# Designing a minibinder for ribosomal protein bL17

The target is the bacterial large ribosomal subunit protein bL17.

Target sequence: MSRHRINGRKLGRNTNQRKALFKGLLNSLIIQEELKTTQTKAKAVQRLFDQLVTKAKPSTVHARRLLHAFLGNKNSVNKLVDDLIKRFGQRQSGFTRVTKLGLRRGDNAQIVKLELVDKSTPDSKQTQETTKSPKETTKNPKN

Starting binder sequence: SKEAVLAQFRYNLSEMKKYGSPEGVEEFSELYDFYVDFVLELEEGGEESEEILEFLLDEFSDYFDEFLENQ

All structures and outcomes here are computed rather than measured, so read every effect on binding as a prediction.

## Design 1: Position 31

Tyrosine in place of Leu31, in the binder's second helix, is predicted to stabilize the complex. Leucine only grazes target Leu66 and Ala69, whereas tyrosine rests against both and hydrogen-bonds to target Arg65. Elsewhere, binder Glu51, Phe55 and Glu69 gain contacts with target Phe22, Arg18 and Arg3, respectively, while binder Tyr63 leaves target Ala69. Fuller contact with the nonpolar Leu66 plausibly contributes to the gain. This design becomes the current lead.

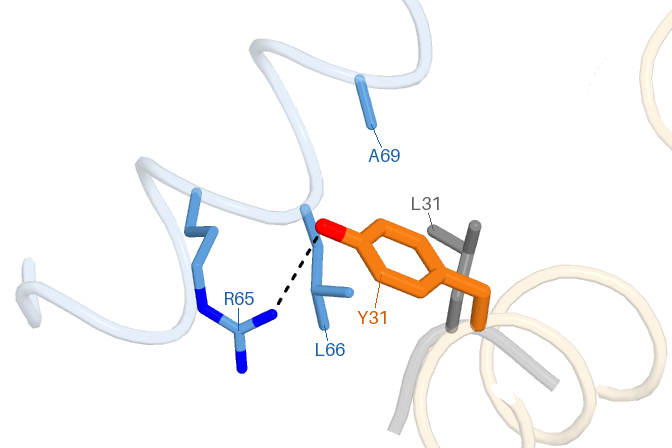
Tyrosine (orange) in place of binder Leu31 (gray), with target Arg65, Leu66 and Ala69 (blue). The close-ups each come from a single predicted structure, whose polar contacts are dashed; the text counts only contacts that most of the models share.

## Design 2: Position 30

Aspartate in place of Glu30, in the binder's second helix, is likely a large setback. Glutamate lies against target His62 and forms a salt bridge with target Arg65. Aspartate keeps the charge but is one methylene shorter, so it may reach the arginine less easily. The variant cannot be placed reliably on the target, which leaves that explanation tentative. Glu30 stays.

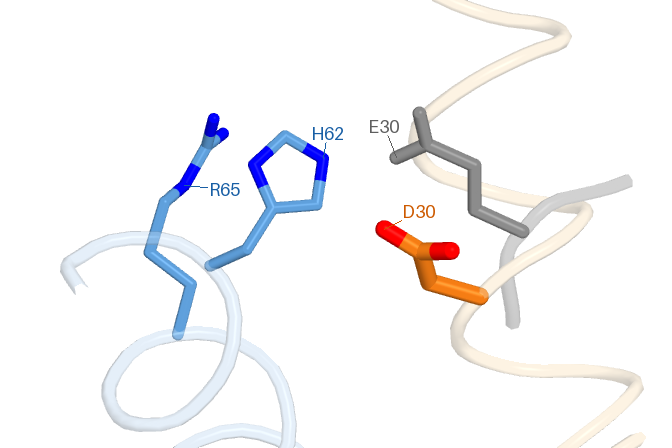
Aspartate in place of binder Glu30, with target His62 and Arg65.

## Design 3: Position 44

With threonine in place of Glu44, in a binder loop, predicted engagement of the target persists essentially unchanged. Glutamate only brushes target Arg47, and threonine has no lasting partner, so little seems to be at stake. Binder Glu69 also loses contact with target Arg3, at no evident cost. The change is not kept.

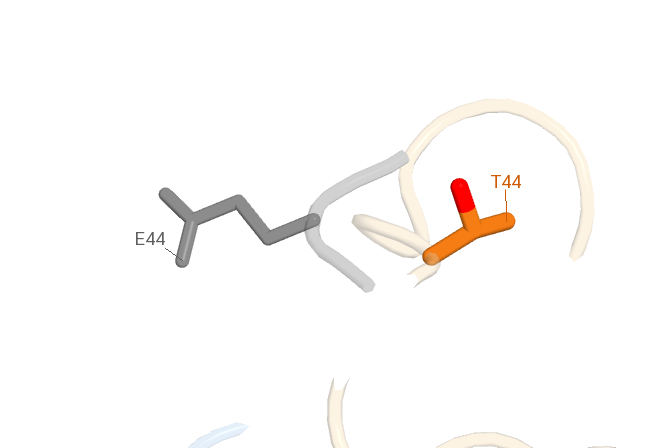
Threonine in place of binder Glu44, with the old binder laid onto the new pose and no target residue close enough to draw.

## Design 4: Positions 38 and 59

Should the binder carry methionine in place of both Phe38 and Glu59, its affinity is predicted to rise. In the second helix, Met38 retains phenylalanine's contacts with target Gln51, Lys55 and Phe70, gives up Leu48 and Leu52, and adds a backbone hydrogen bond to Gln51. In the third helix, Met59 sacrifices a salt bridge to target Lys23 but still lies along Lys19 and Lys23, and now reaches Phe70. Binder Asp37 also gains a salt bridge to target Lys55, while binder Glu41 and Glu47 meet target Gln51 and Thr40, respectively.

Flexible, nonpolar methionine may suit a surface built from an aromatic ring and the hydrocarbon stems of lysines, although neither change can be credited alone. Both enter the current lead.

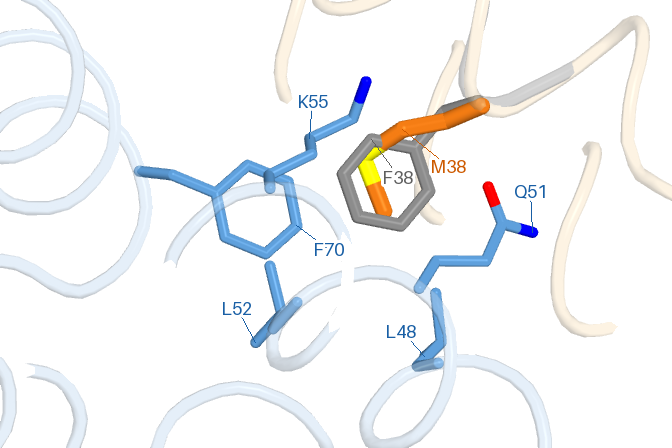
Methionine in place of binder Phe38, with target Leu48, Gln51, Leu52, Lys55 and Phe70.

## Design 5: Positions 30 and 62

For tryptophan in place of Glu30 and asparagine in place of Asp62, the computed result is a large loss of binding relative to the current lead. These acids, on the binder's second and third helices, form salt bridges with target Arg65 and Lys19, respectively. Both replacements are neutral, and tryptophan is also much bulkier. Lost charge pairing is a reasonable suspect, but the variant yields no dependable complex, and the two effects cannot be separated. Both changes are dropped.

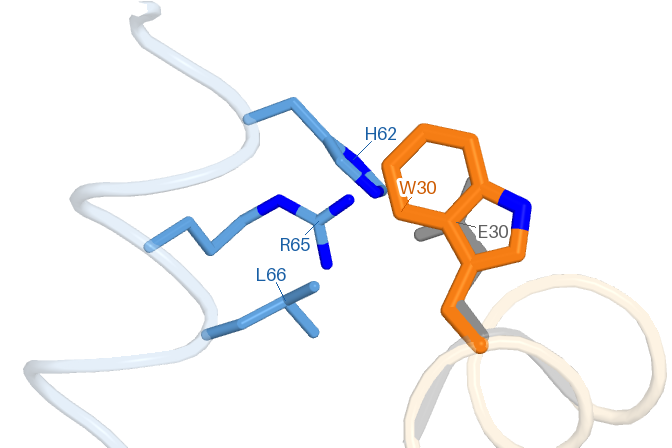
Tryptophan in place of binder Glu30, laid onto the earlier design's pose, with target His62, Arg65 and Leu66.

## Design 6: Position 41

Given leucine in place of Glu41, in the binder's second helix, binding is expected to be greatly diminished. Both side chains touch target Gln51, but binder Met38 loses contact with target Lys55, and binder Phe55 with target Lys23. A branched, nonpolar residue may sit poorly in these polar surroundings and shift the helices, though the local contact does not explain so large a loss. The current lead stands.

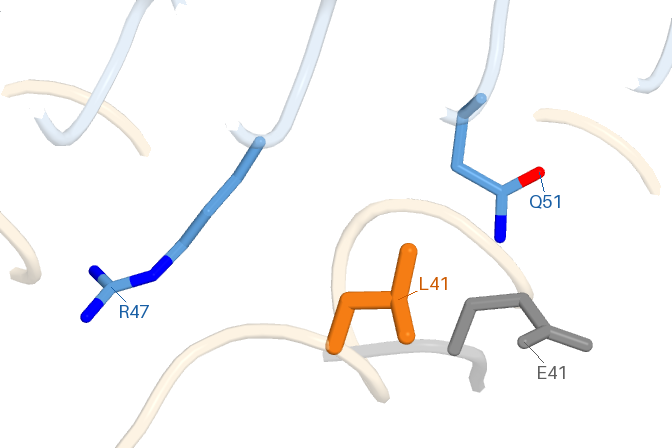
Leucine in place of binder Glu41, with target Arg47 and Gln51.

## Design 7: Position 31

Isoleucine in place of binder Tyr31 leaves the modeled complex about as stable as before. Isoleucine holds on to target Leu66 but gives up tyrosine's contact with Ala69 and its hydrogen bond to Arg65. Binder Glu47 also parts from target Thr40. The tie suggests that nonpolar contact with Leu66 matters more here than the hydrogen bond. Tyr31 is retained.

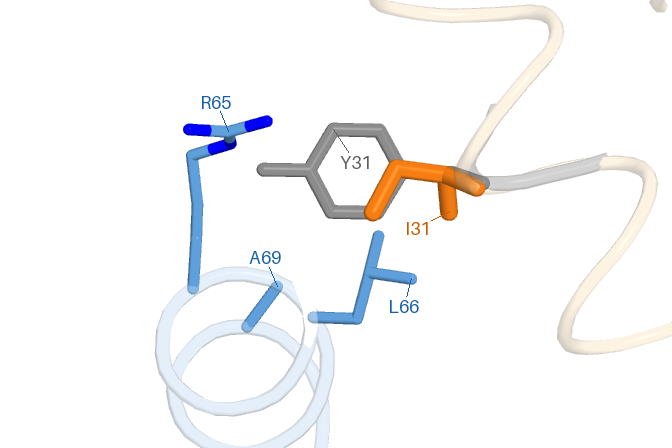
Isoleucine in place of binder Tyr31, with target Arg65, Leu66 and Ala69.

## Design 8: Position 35

Tryptophan in place of Tyr35, in the binder's second helix, is likely a severe setback. Tyrosine sits against target Phe70, as do several neighboring binder side chains. The larger indole ring may not fit in this shared space, but no trustworthy bound structure emerges to confirm the crowding. Tyr35 stays.

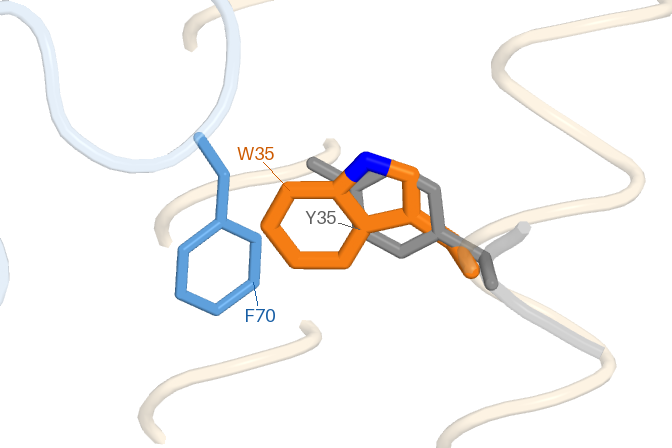
Tryptophan in place of binder Tyr35, with target Phe70.

## Design 9: Position 41

With lysine in place of binder Glu41, predicted engagement of the target intensifies. The contacts do not explain why: lysine only skims target Gln51, which glutamate touches more fully, and binder Asp58 loses a hydrogen bond to target Thr15. One possibility is that a positive charge eases repulsion within this very acidic binder while keeping the position polar, as leucine does not. Lys41 joins the current lead.

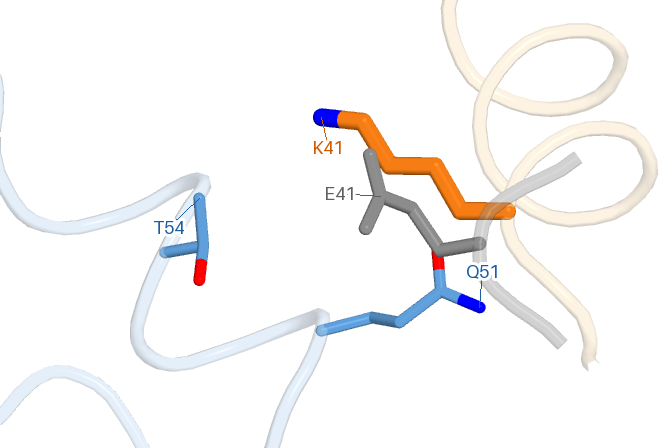
Lysine in place of binder Glu41, with target Gln51 and Thr54.

## Design 10: Positions 54 and 63

Should the binder's third helix carry alanine in place of Glu54 and arginine in place of Tyr63, its affinity is expected to rise. Alanine remains against target Arg18 but forfeits glutamate's salt bridge to it. Arginine makes glancing contact with target Ala69, where tyrosine has no consistent partner in the current lead.

These contacts offer little reason for a gain. Both new residues favor helices and may steady the binder, but their separate contributions are unknown. Both are carried forward.

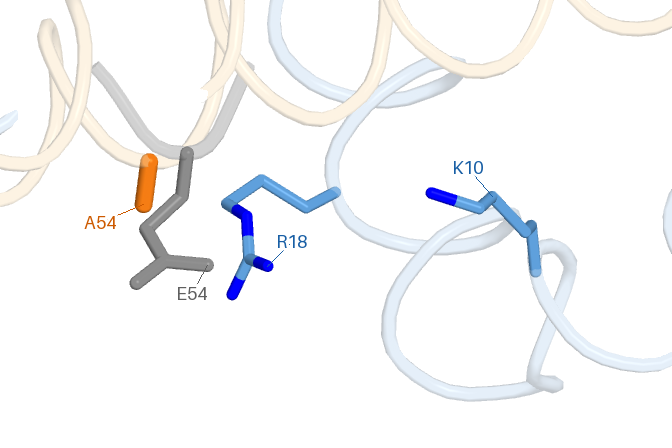
Alanine in place of binder Glu54, with target Lys10 and Arg18.

## Design 11: Positions 24 and 32

For alanine in place of Gly24 and phenylalanine in place of Tyr32, computed binding is roughly at parity with the current lead. Both positions lie in the binder's second helix, and neither maintains contact with the target before or after, which probably accounts for the tie. Neither change is adopted.

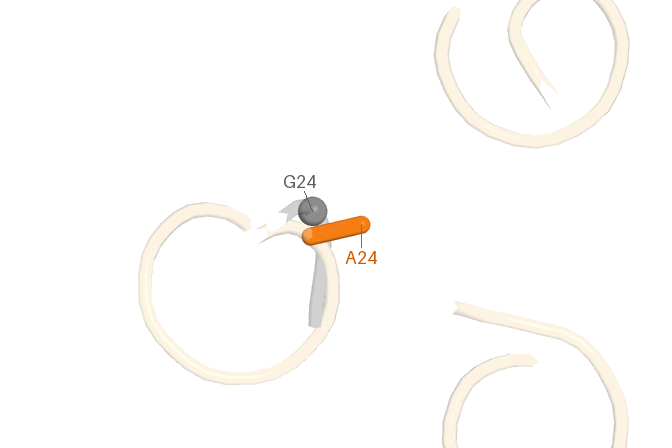
Alanine in place of binder Gly24, with no target residue near enough to show.

## Design 12: Positions 30 and 35

Given aspartate in place of binder Glu30 and leucine in place of binder Tyr35, diminished binding is expected. Asp30 still touches target His62 but lacks the salt bridge to Arg65, consistent with its shorter reach. Leu35 preserves contact with target Phe70, while binder Phe34 loses its backbone hydrogen bond to target Lys55. This pair alone cannot show which change is responsible, and both are set aside.

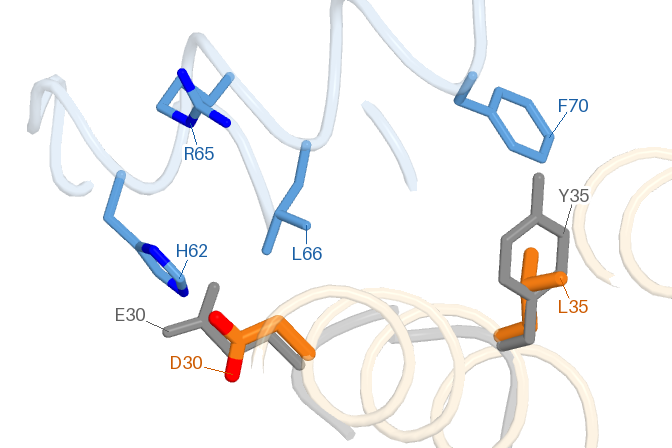
Aspartate in place of binder Glu30 and leucine in place of Tyr35, with target His62, Arg65, Leu66 and Phe70.

## Design 13: Positions 38 and 56

Leucine in place of binder Met38, together with tryptophan in place of binder Leu56, is predicted to destabilize the complex severely. Met38 contacts target Gln51, Lys55 and Phe70 from the second helix, and Leu56 meets the same Phe70 from the third. Branching at one position or bulk at the other could disrupt the fit around that ring, but the variant's placement is too uncertain to tell. Neither change is kept.

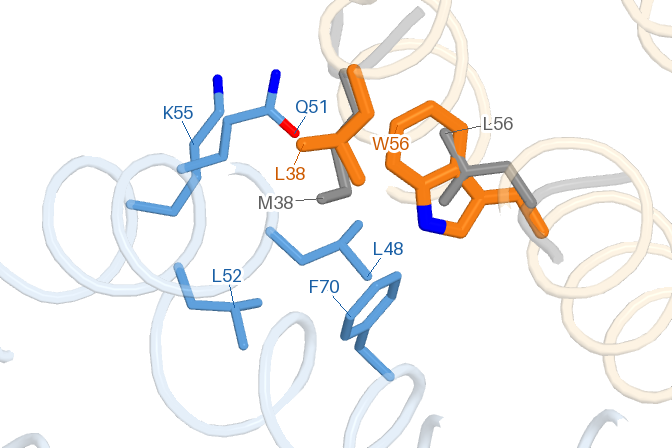
Leucine in place of binder Met38 and tryptophan in place of Leu56, with target Leu48, Gln51, Leu52, Lys55 and Phe70.

## Design 14: Position 65

Tyrosine in place of Asp65, late in the binder's third helix, is likely a wash. Aspartate scarcely reaches target Lys10 and Leu11, whereas tyrosine settles against target Gly8 and Arg9. Extra contact at this edge of the interface apparently brings no net benefit, and Asp65 remains.

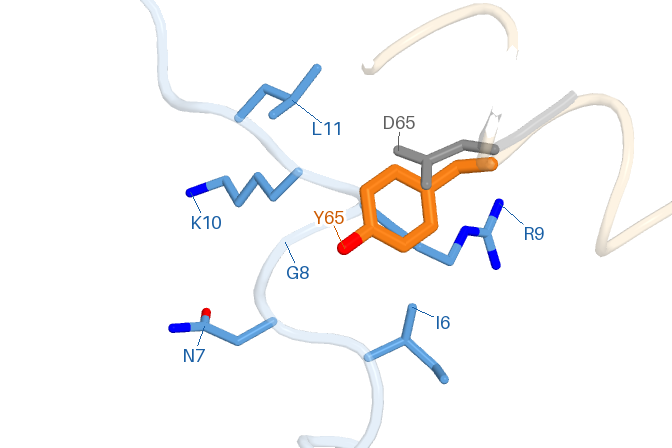
Tyrosine in place of binder Asp65, with the target segment from Ile6 to Leu11.

## Design 15: Position 35

With leucine in place of binder Tyr35 as the only change, predicted engagement of the target wanes. Leucine still meets target Phe70, but the backbone hydrogen bond between binder Phe34 and target Lys55 disappears, as in design 12. Leucine alone is thus enough to produce that loss. Since tryptophan also fares poorly, the site seems to prefer tyrosine's size and shape. The current lead is unchanged.

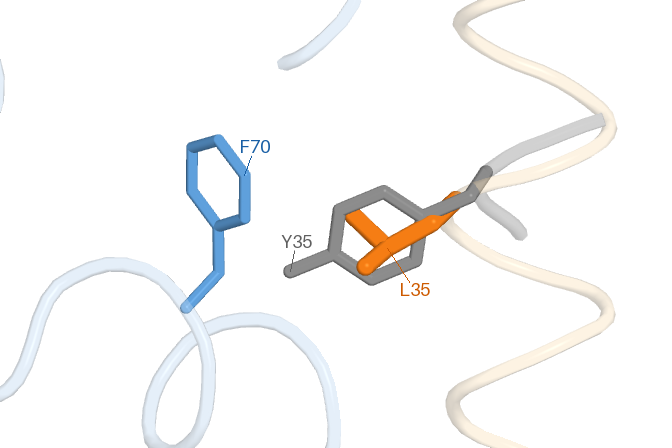
Leucine in place of binder Tyr35, with target Phe70.

## Design 16: Position 43

Should the binder carry tyrosine in place of Glu43, in the loop between its second and third helices, its predicted affinity falls sharply. Glu43 makes a backbone hydrogen bond to target Arg47, whereas tyrosine finds no stable partner. Binder Glu48 also loses target Lys43 and Ala44, and binder Phe34 loses its hydrogen bond to target Lys55. The spread of these losses suggests that the loop helps position both helices. Glu43 stays.

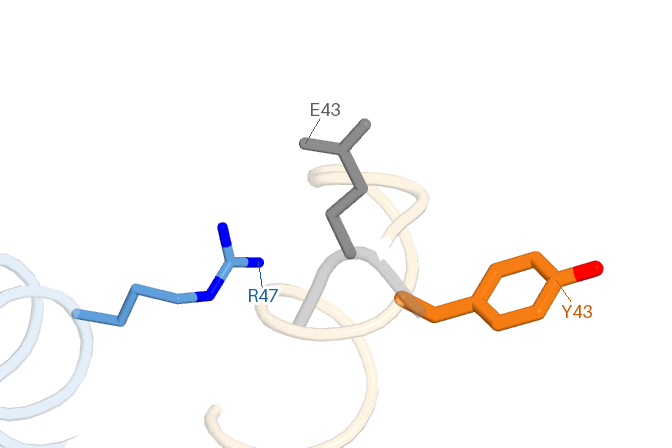
Tyrosine in place of binder Glu43, with target Arg47.

## Design 17: Positions 30 and 34

For valine in place of Glu30 and leucine in place of Phe34, both in the binder's second helix, the computed result is a large loss of binding. Valine cannot reproduce glutamate's salt bridge to target Arg65. Leucine offers less surface than the phenylalanine that spans target Lys55, Leu66, Leu67 and Phe70. Either deficit could matter, and no credible bound arrangement is available to distinguish them. Both changes are discarded.

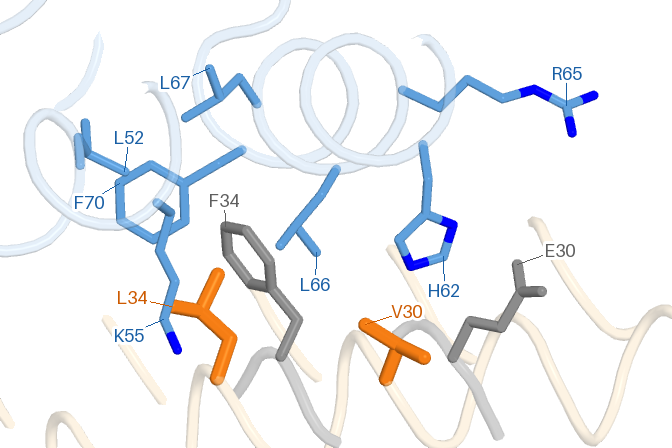
Leucine in place of binder Phe34 and valine in place of Glu30, with target Lys55, His62, Arg65, Leu66, Leu67 and Phe70.

## What bL17 wants from a binder

Design 10 is the best overall, with a confidently modeled interface and predicted binding far better than that of the starting binder. It carries Tyr31, Met38, Lys41, Ala54, Met59 and Arg63.

Final binder sequence: SKEAVLAQFRYNLSEMKKYGSPEGVEEFSEYYDFYVDMVLKLEEGGEESEEILAFLLDMFSDRFDEFLENQ

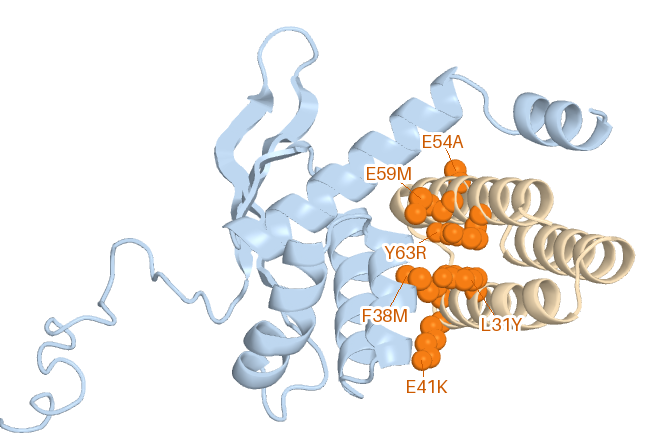
The final complex, with the target in pale blue, the binder in pale orange and side chains that differ from the start as orange spheres.

The predictions favor a closely fitted nonpolar cluster around target Phe70, supplied by binder Phe34, Tyr35, Met38, Phe55, Leu56 and Met59. Tyrosine is preferred at position 35, and the methionines are supported as a pair. Binder Ile52 extends the cluster to target Ala44 and Leu48, while either tyrosine or isoleucine at position 31 covers target Leu66.

Around this center, the favored design sets acids against the target's basic residues: binder Glu27 and Glu30 pair with target Arg65, Asp37 with Lys55, Glu48 with Arg47, Asp58 with Arg18, and Asp62 with Lys19. Of these acids, only Glu30 is changed on its own, and its length appears to matter. More negative charge is not always preferred, since lysine is favored at binder position 41, as is the combination of Ala54 and Arg63.

The predictions argue against shortening binder Glu30, placing leucine at position 35 or 41, or introducing tryptophan at 35 or tyrosine at 43. Paired changes also counsel caution about shrinking Phe34 or enlarging Leu56. Overall, they favor preserving the fit around target Phe70 and the charge pairs that border it.